# Mutations in a minibinder against a Rhizobium mongolense phage ABA sandwich domain-containing protein

The target is the phage ABA sandwich domain-containing protein from Rhizobium mongolense.

Target sequence: MTLEEIIQRLESATGPDRTLDVEIALAVGYQRRAANSADTEQRVVWIRPDGSLPQKIPFFTAAVDDALALVMRIAPDKSGGFSWESGVGSAKLGESQYVQSVTPAIALCIAALKHKAYTGT

Starting binder sequence: VNLSEELRRFALEFVRWVARLEREEGKSGEIPFSFWASDGEEVNVTLEDGKARFFRDDEVEEVDV

Backbone model:
Amino acid sequence: MTLEEIIQRLESATGPDRTLDVEIALAVGYQRRAANSADTEQRVVWIRPDGSLPQKIPFFTAAVDDALALVMRIAPDKSGGFSWESGVGSAKLGESQYVQSVTPAIALCIAALKHKAYTGT
Amino acid sequence: VNLSEELRRFALEFVRWVARLEREEGKSGEIPFSFWASDGEEVNVTLEDGKARFFRDDEVEEVDV
């Protein structure tokens, strides 16, 4: 899935979405490998961009802390902020547009990925 | 509350933007915000009844918005 397609999917999202979490992870340099286990398990192993092995990918669209970590990975040099109320989250990075979504986590994801698209990183 | 001018301006502009949307929609309530600067400086703000309260450490400052 292209970065633009991921952003469009996030902009129409109605809640957390693990499929979008997977696509975000791949877009920011997570790698997916088949498990190599002597127990013959056929499980997927994820590799972070730094080479470390998480037990699972972050919940970018569900957890604000995971969405903030995404923001800090993509735009470590930008000021930013977010707000939340019932049914609406808002976010902004630097001088970019304000973003609104159904949750602050998704709003932060949209803001981060739009920054990545704009900067070509 | 002792904040850099950059972070204070960013936060006030954001809070005022939300406050305008709330007035246009006829909504009320307390809205929390979290902000950060590029150097790691942070501030939390709440918006309620046209007032923004800035919280940092044990200090509180209130601004009309």

All structures and binding outcomes here are computed predictions, with no affinity measurements behind them.

## 1. F10H

F10, in the binder's first helix, packs against target S79, G80, K92 and G94. Predicted binding after F10H is greatly reduced, and the mutant has no reliable bound structure. Histidine is smaller and more polar, so it probably covers this glycine-rich surface less well.

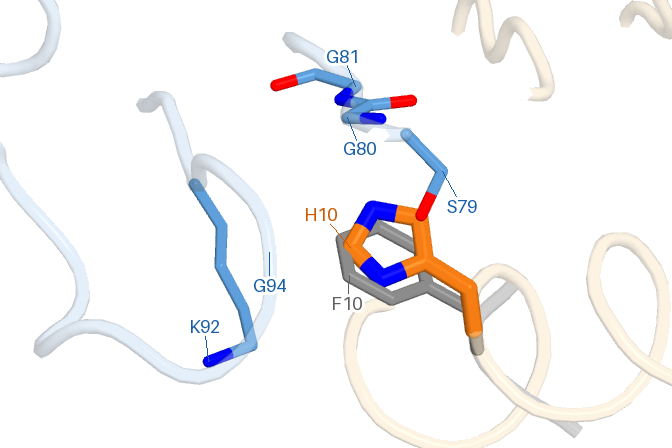
F10H beside target S79, G80, G81, K92 and G94, with the old side chain gray, the new one orange and target residues blue. In every panel, a dashed line is a polar contact in that particular model; the description keeps to bonds found in a majority of the models.

## 2. E6Q, E13Y and I31L

The binder's helical E6 and E13 graze target S79 and Y98, respectively, while I31 in its first strand rests on target E85. Compared with the starting design, E6Q, E13Y and I31L produce much looser predicted binding. The complex cannot be modelled with confidence, and the modest original contacts do not explain so large a loss.

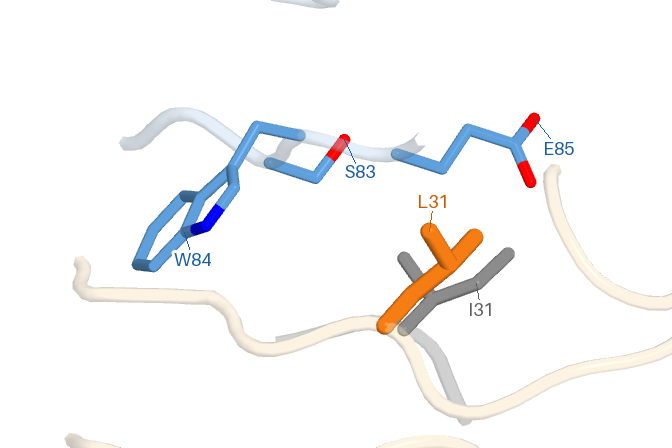
I31L near target S83, W84 and E85, with the mutant laid onto the earlier design's pose.

## 3. F14K, W36L and A37V

Binder F14 reaches from the helix to target G81, F82, S90, A91, K92 and Y98. On the binder's strand, W36 packs against target L68, M72, S79, G80, G81, F82 and L93 and hydrogen-bonds to the backbone of K78 and G80, while A37 brushes target S79.

Following F14K, W36L and A37V, predicted binding falls sharply, and no dependable pose emerges. Removing two extensively packed aromatic side chains is a likely cause, although this mutant cannot apportion the loss.

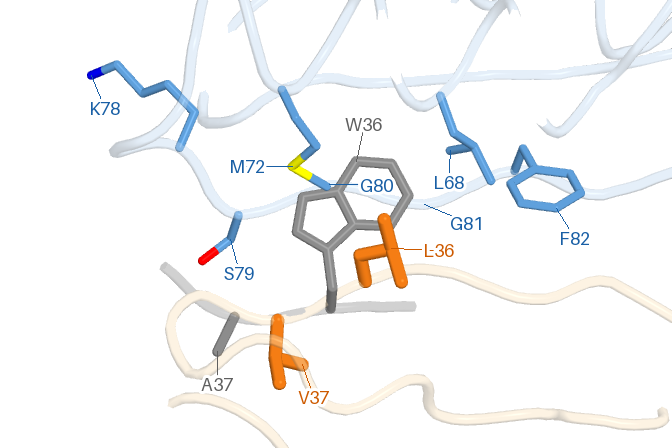
W36L and A37V near target L68, M72 and K78 to F82, with the mutant laid onto the earlier design's pose.

## 4. F14K

Here only binder F14 changes, the ring that lies across target G81, F82, S90 to K92 and Y98. When F14K is introduced into the starting design, predicted binding is severely weakened. The binder has no clear placement, so this mutation suffices for a loss like that of mutant 3. Lysine probably cannot reproduce the ring's flat packing, and it would bring a positive charge near target K92.

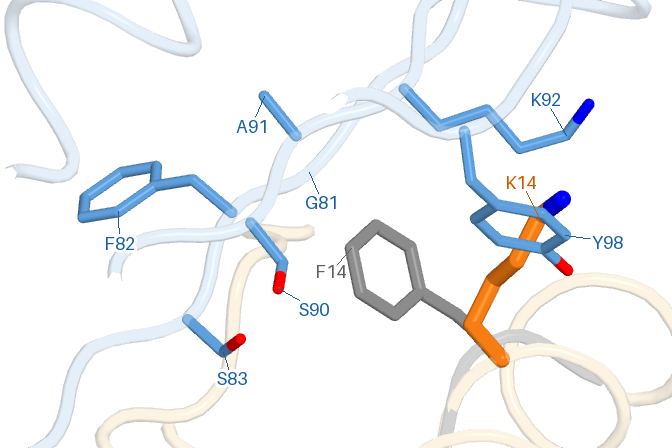
F14K among target G81, F82, S83, S90, A91, K92 and Y98, with the mutant laid onto the earlier design's pose.

## 5. L21M

L21, on the binder's helix, makes only glancing contact with target Q100. Per the model, L21M impairs recognition of the target. M21 does pack against Q100, so the contacts do not explain the decline. Extra nonpolar contact with this polar residue may simply be worth little.

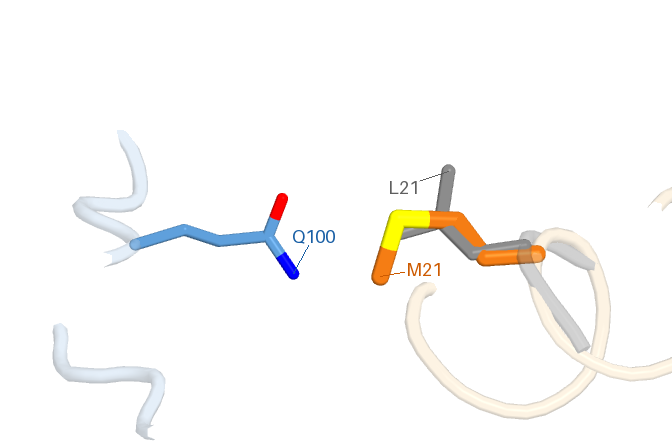
L21M beside target Q100.

## 6. K27H, I31H and W36A

Binder loop residue K27 skims target E85, on which binder I31 also packs. Binder W36 covers the patch around target L68, M72, F82 and L93. The binder with K27H, I31H and W36A is predicted to be far weaker than the starting design, and its bound position is uncertain. Alanine would leave that hydrophobic patch largely uncovered, though the other mutations may contribute.

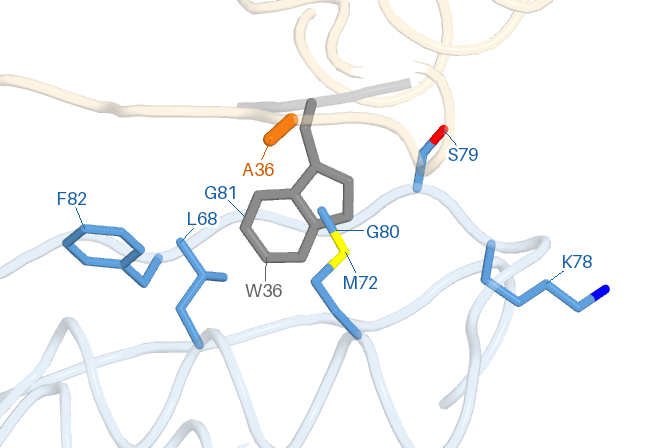
W36A with target L68, M72 and K78 to F82.

## 7. W17H and F35Y

The binder's helical W17 lies against target S90, Y98 and Q100, and F35 on its strand lies against target G81. Predicted binding after W17H and F35Y is much reduced, with no trustworthy complex. Histidine offers less surface than tryptophan, and tyrosine's hydroxyl may be hard to accommodate near G81. Either could be responsible.

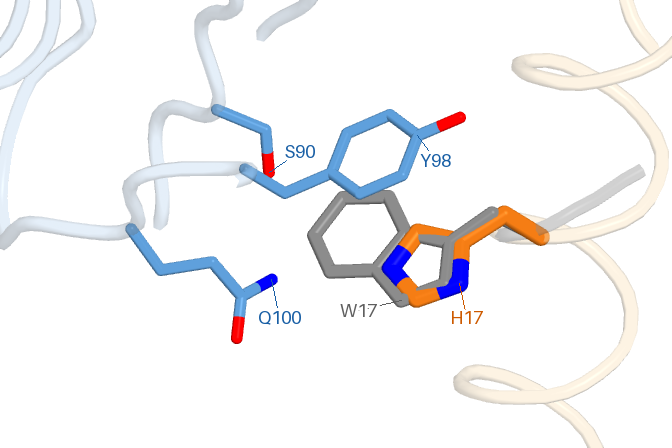
W17H near target S90, Y98 and Q100, with the mutant laid onto the earlier design's pose.

## 8. I31P, F33H and S34A

Along the binder's strand, I31 contacts target E85 and F33 contacts target S83, while S34 packs on target F82 and pairs with it through the backbone. Relative to the starting design, I31P, F33H and S34A give much looser modelled binding. No convincing pose is found. Proline may distort the strand and histidine may weaken its packing, but their effects are not separated.

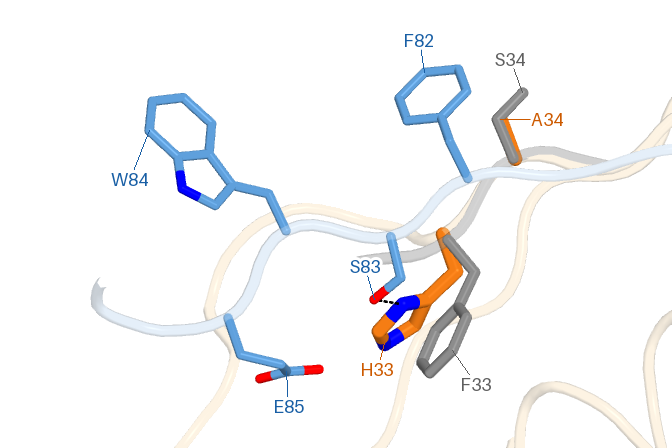
S34A and F33H alongside target F82, S83, W84 and E85.

## 9. F10L and F14Y

Binder F10 and F14 cover adjoining target surfaces, around G80 and G81 respectively, and both touch target K92. Following F10L and F14Y, predicted binding drops steeply, and the model cannot place the binder reliably. Both changes are chemically conservative, which suggests that at least one site needs phenylalanine's particular shape.

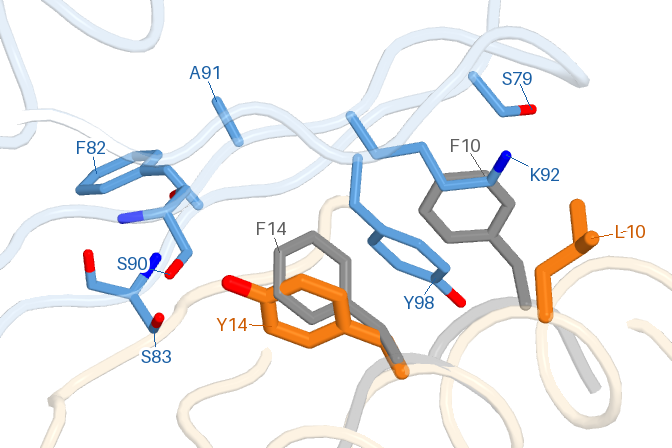
F14Y and F10L near target S79, F82, S83, S90, A91, K92 and Y98, with the mutant laid onto the earlier design's pose.

## 10. G29E

G29, in the binder loop preceding the strand, has no persistent contact with the target. When G29E is introduced into the starting design, predicted binding improves. E29 packs against target E85 and S86 and hydrogen-bonds to the S86 backbone. These contacts apparently outweigh the cost of placing a negative charge near E85. G29E is carried forward in the best design so far.

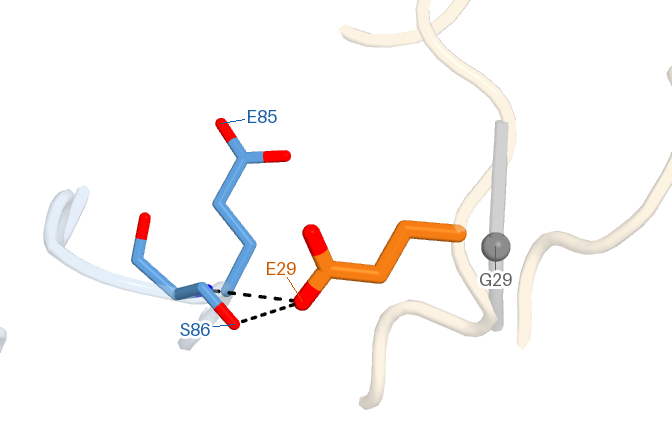
G29E beside target E85 and S86.

## 11. E22D and S34I

The binder's helical E22 sits near the like-charged target E85, and binder S34 packs and pairs with target F82. Per the model, E22D and S34I enhance recognition relative to the best design so far.

D22 remains close to E85. I34 keeps the backbone hydrogen bond and now packs on target W84 as well as F82. A branched hydrophobic residue suits both a strand and these aromatic neighbours, making it a plausible but unisolated source of the gain. Both mutations are retained.

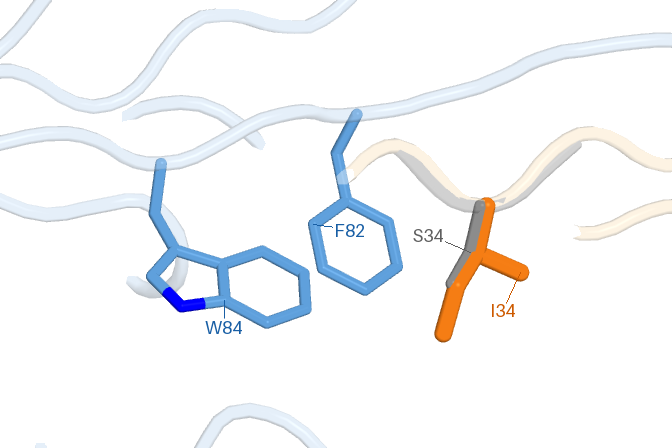
S34I beside target F82 and W84.

## 12. E6G, F14S and W17A

On the binder's helix, E6 lightly touches target S79, while F14 and W17 cover the area around target S90 and Y98. The binder with E6G, F14S and W17A is predicted to be far weaker than the best design so far. It lacks a credible pose, probably because the small replacements strip away much of the helix's binding surface. Glycine may also destabilize the helix.

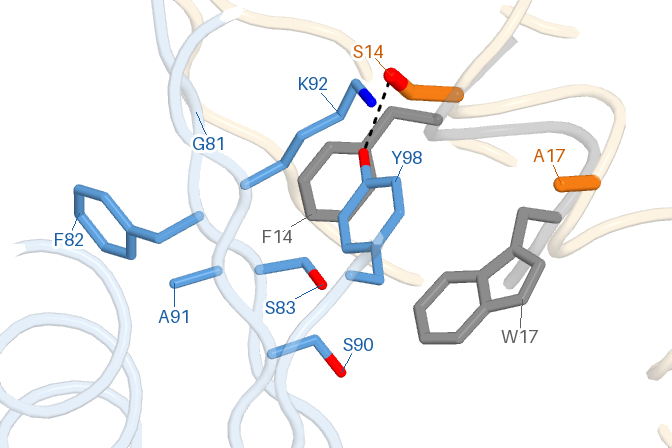
F14S and W17A with target G81, F82, S83, S90, A91, K92 and Y98.

## 13. E13L and F35E

Binder E13 has marginal contact with target Y98, and binder F35 packs on target G81. Predicted binding after E13L and F35E is far below that of the best design so far, and the bound structure is unresolved. Glycine cannot compensate a charge pressed against it, so F35E is the likelier cause, although E13L is not excluded.

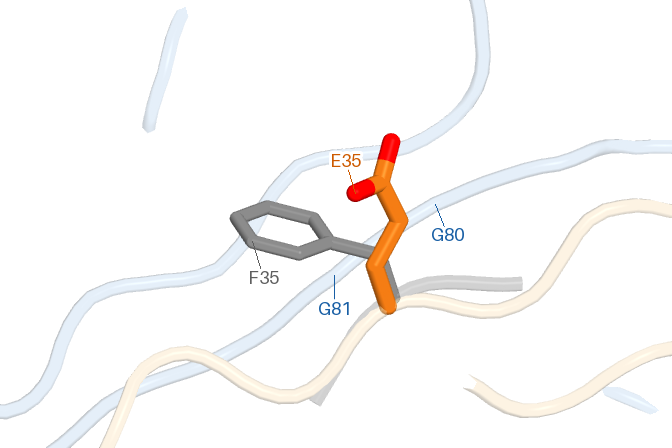
F35E beside target G80 and G81.

## 14. F14I and F35I

Binder F14 and F35 both meet target G81, with F14 extending to F82, S90 to K92 and Y98. Compared with the best design so far, F14I and F35I produce much looser predicted binding.

I35 still contacts G81, but I14 keeps only K92 and Y98. Binder E13 gains a hydrogen bond involving the backbone with target Y98, and binder E29 packs on target S86, without offsetting the loss. Hydrophobicity alone seems insufficient to replace these rings.

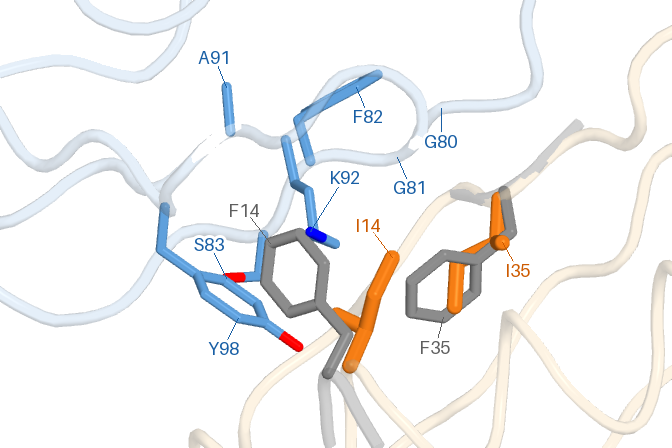
F14I and F35I with target G80 to S83, A91, K92 and Y98.

## 15. E6P, F14M and W17L

Binder E6 just reaches target S79. Binder F14 spans the target surface from G81 to Y98, and binder W17 adjoins it at S90, Y98 and Q100. Following E6P, F14M and W17L, predicted binding is greatly reduced from that of the best design so far.

P6 has no stable target contact, M14 loses Y98, and L17 retains only Y98. Added packing of binder E13 on target K92 and binder E29 on target S86 does not compensate. Reduced aromatic coverage is a likely reason, and proline may also disturb the helix.

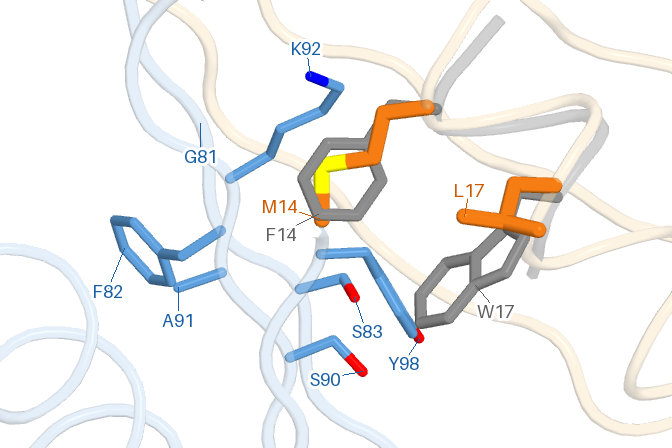
F14M and W17L with target G81, F82, S83, S90, A91, K92 and Y98.

## 16. L21R, I31V and P32N

Binder L21 grazes target Q100, binder I31 packs on target E85, and binder P32 packs on target W84 and hydrogen-bonds with it through the backbone. When L21R, I31V and P32N are introduced into the best design so far, predicted binding improves.

R21 forms a salt bridge with target E85, hydrogen-bonds to S90 and Q100, and packs on Q100. V31 and N32 preserve their predecessors' contacts. Elsewhere, binder W36 picks up packing on target L93, while binder W17 no longer packs on Q100, nor binder E29 on E85. Arginine can make polar bonds that leucine and methionine cannot, which may explain the gain, although it is not tested alone. All three mutations are kept.

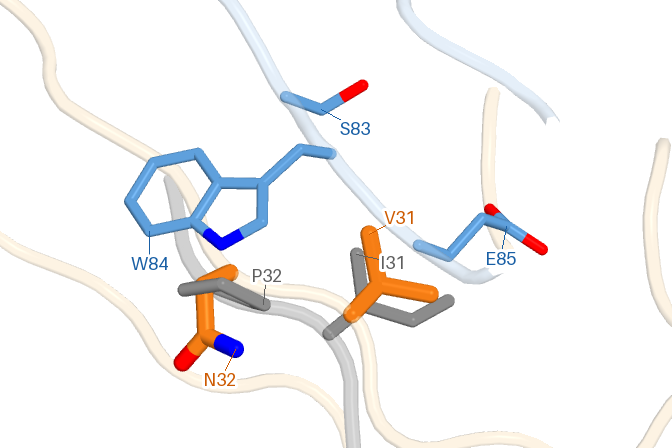
P32N and I31V alongside target S83, W84 and E85.

## What the predictions favor for this target

Mutant 16 is the best design overall, carrying L21R, E22D, G29E, I31V, P32N and S34I. Its interface is modelled with confidence, and its predicted binding is far better than that of the starting design.

Final binder sequence: VNLSEELRRFALEFVRWVARRDREEGKSEEVNFIFWASDGEEVNVTLEDGKARFFRDDEVEEVDV

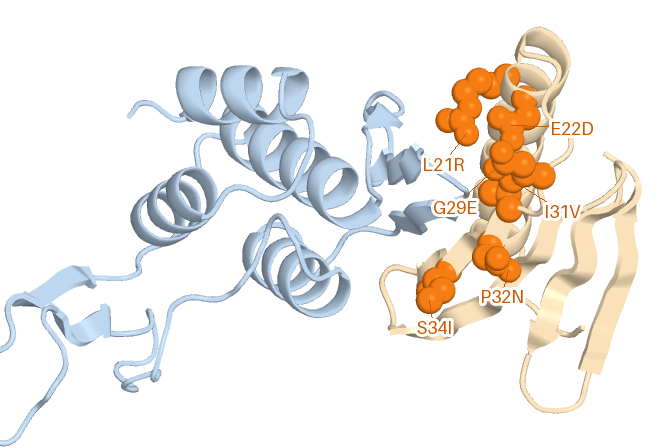
The final complex, with the target pale blue, the binder pale orange and side chains that differ from the start as orange spheres.

The predictions favor a binder strand that pairs through its backbone at positions 32, 34 and 36 with target W84, F82 and G80. W36 covers the hydrophobic patch at target L68, M72 and L93, a branched hydrophobic residue at 34 meets target F82 and W84, and F33 and F35 rest on target S83 and G81. The binder's helix supplies F10, F14 and W17 over the surface formed by target G80, G81, S90 to K92 and Y98. At the polar edge, the favored design has arginine at 21 for target E85, S90 and Q100, and glutamate at 29 for the target S86 backbone.

The main thing to avoid is replacing these aromatic residues with smaller, more polar or charged ones, and even conservative replacements fare poorly in the combinations tried. Every mutant that alters F10, F14, W17, F33, F35 or W36 has much weaker predicted binding, although only F10 and F14 are tested singly. The predicted gains come from designs that leave those rings in place and add contacts around them.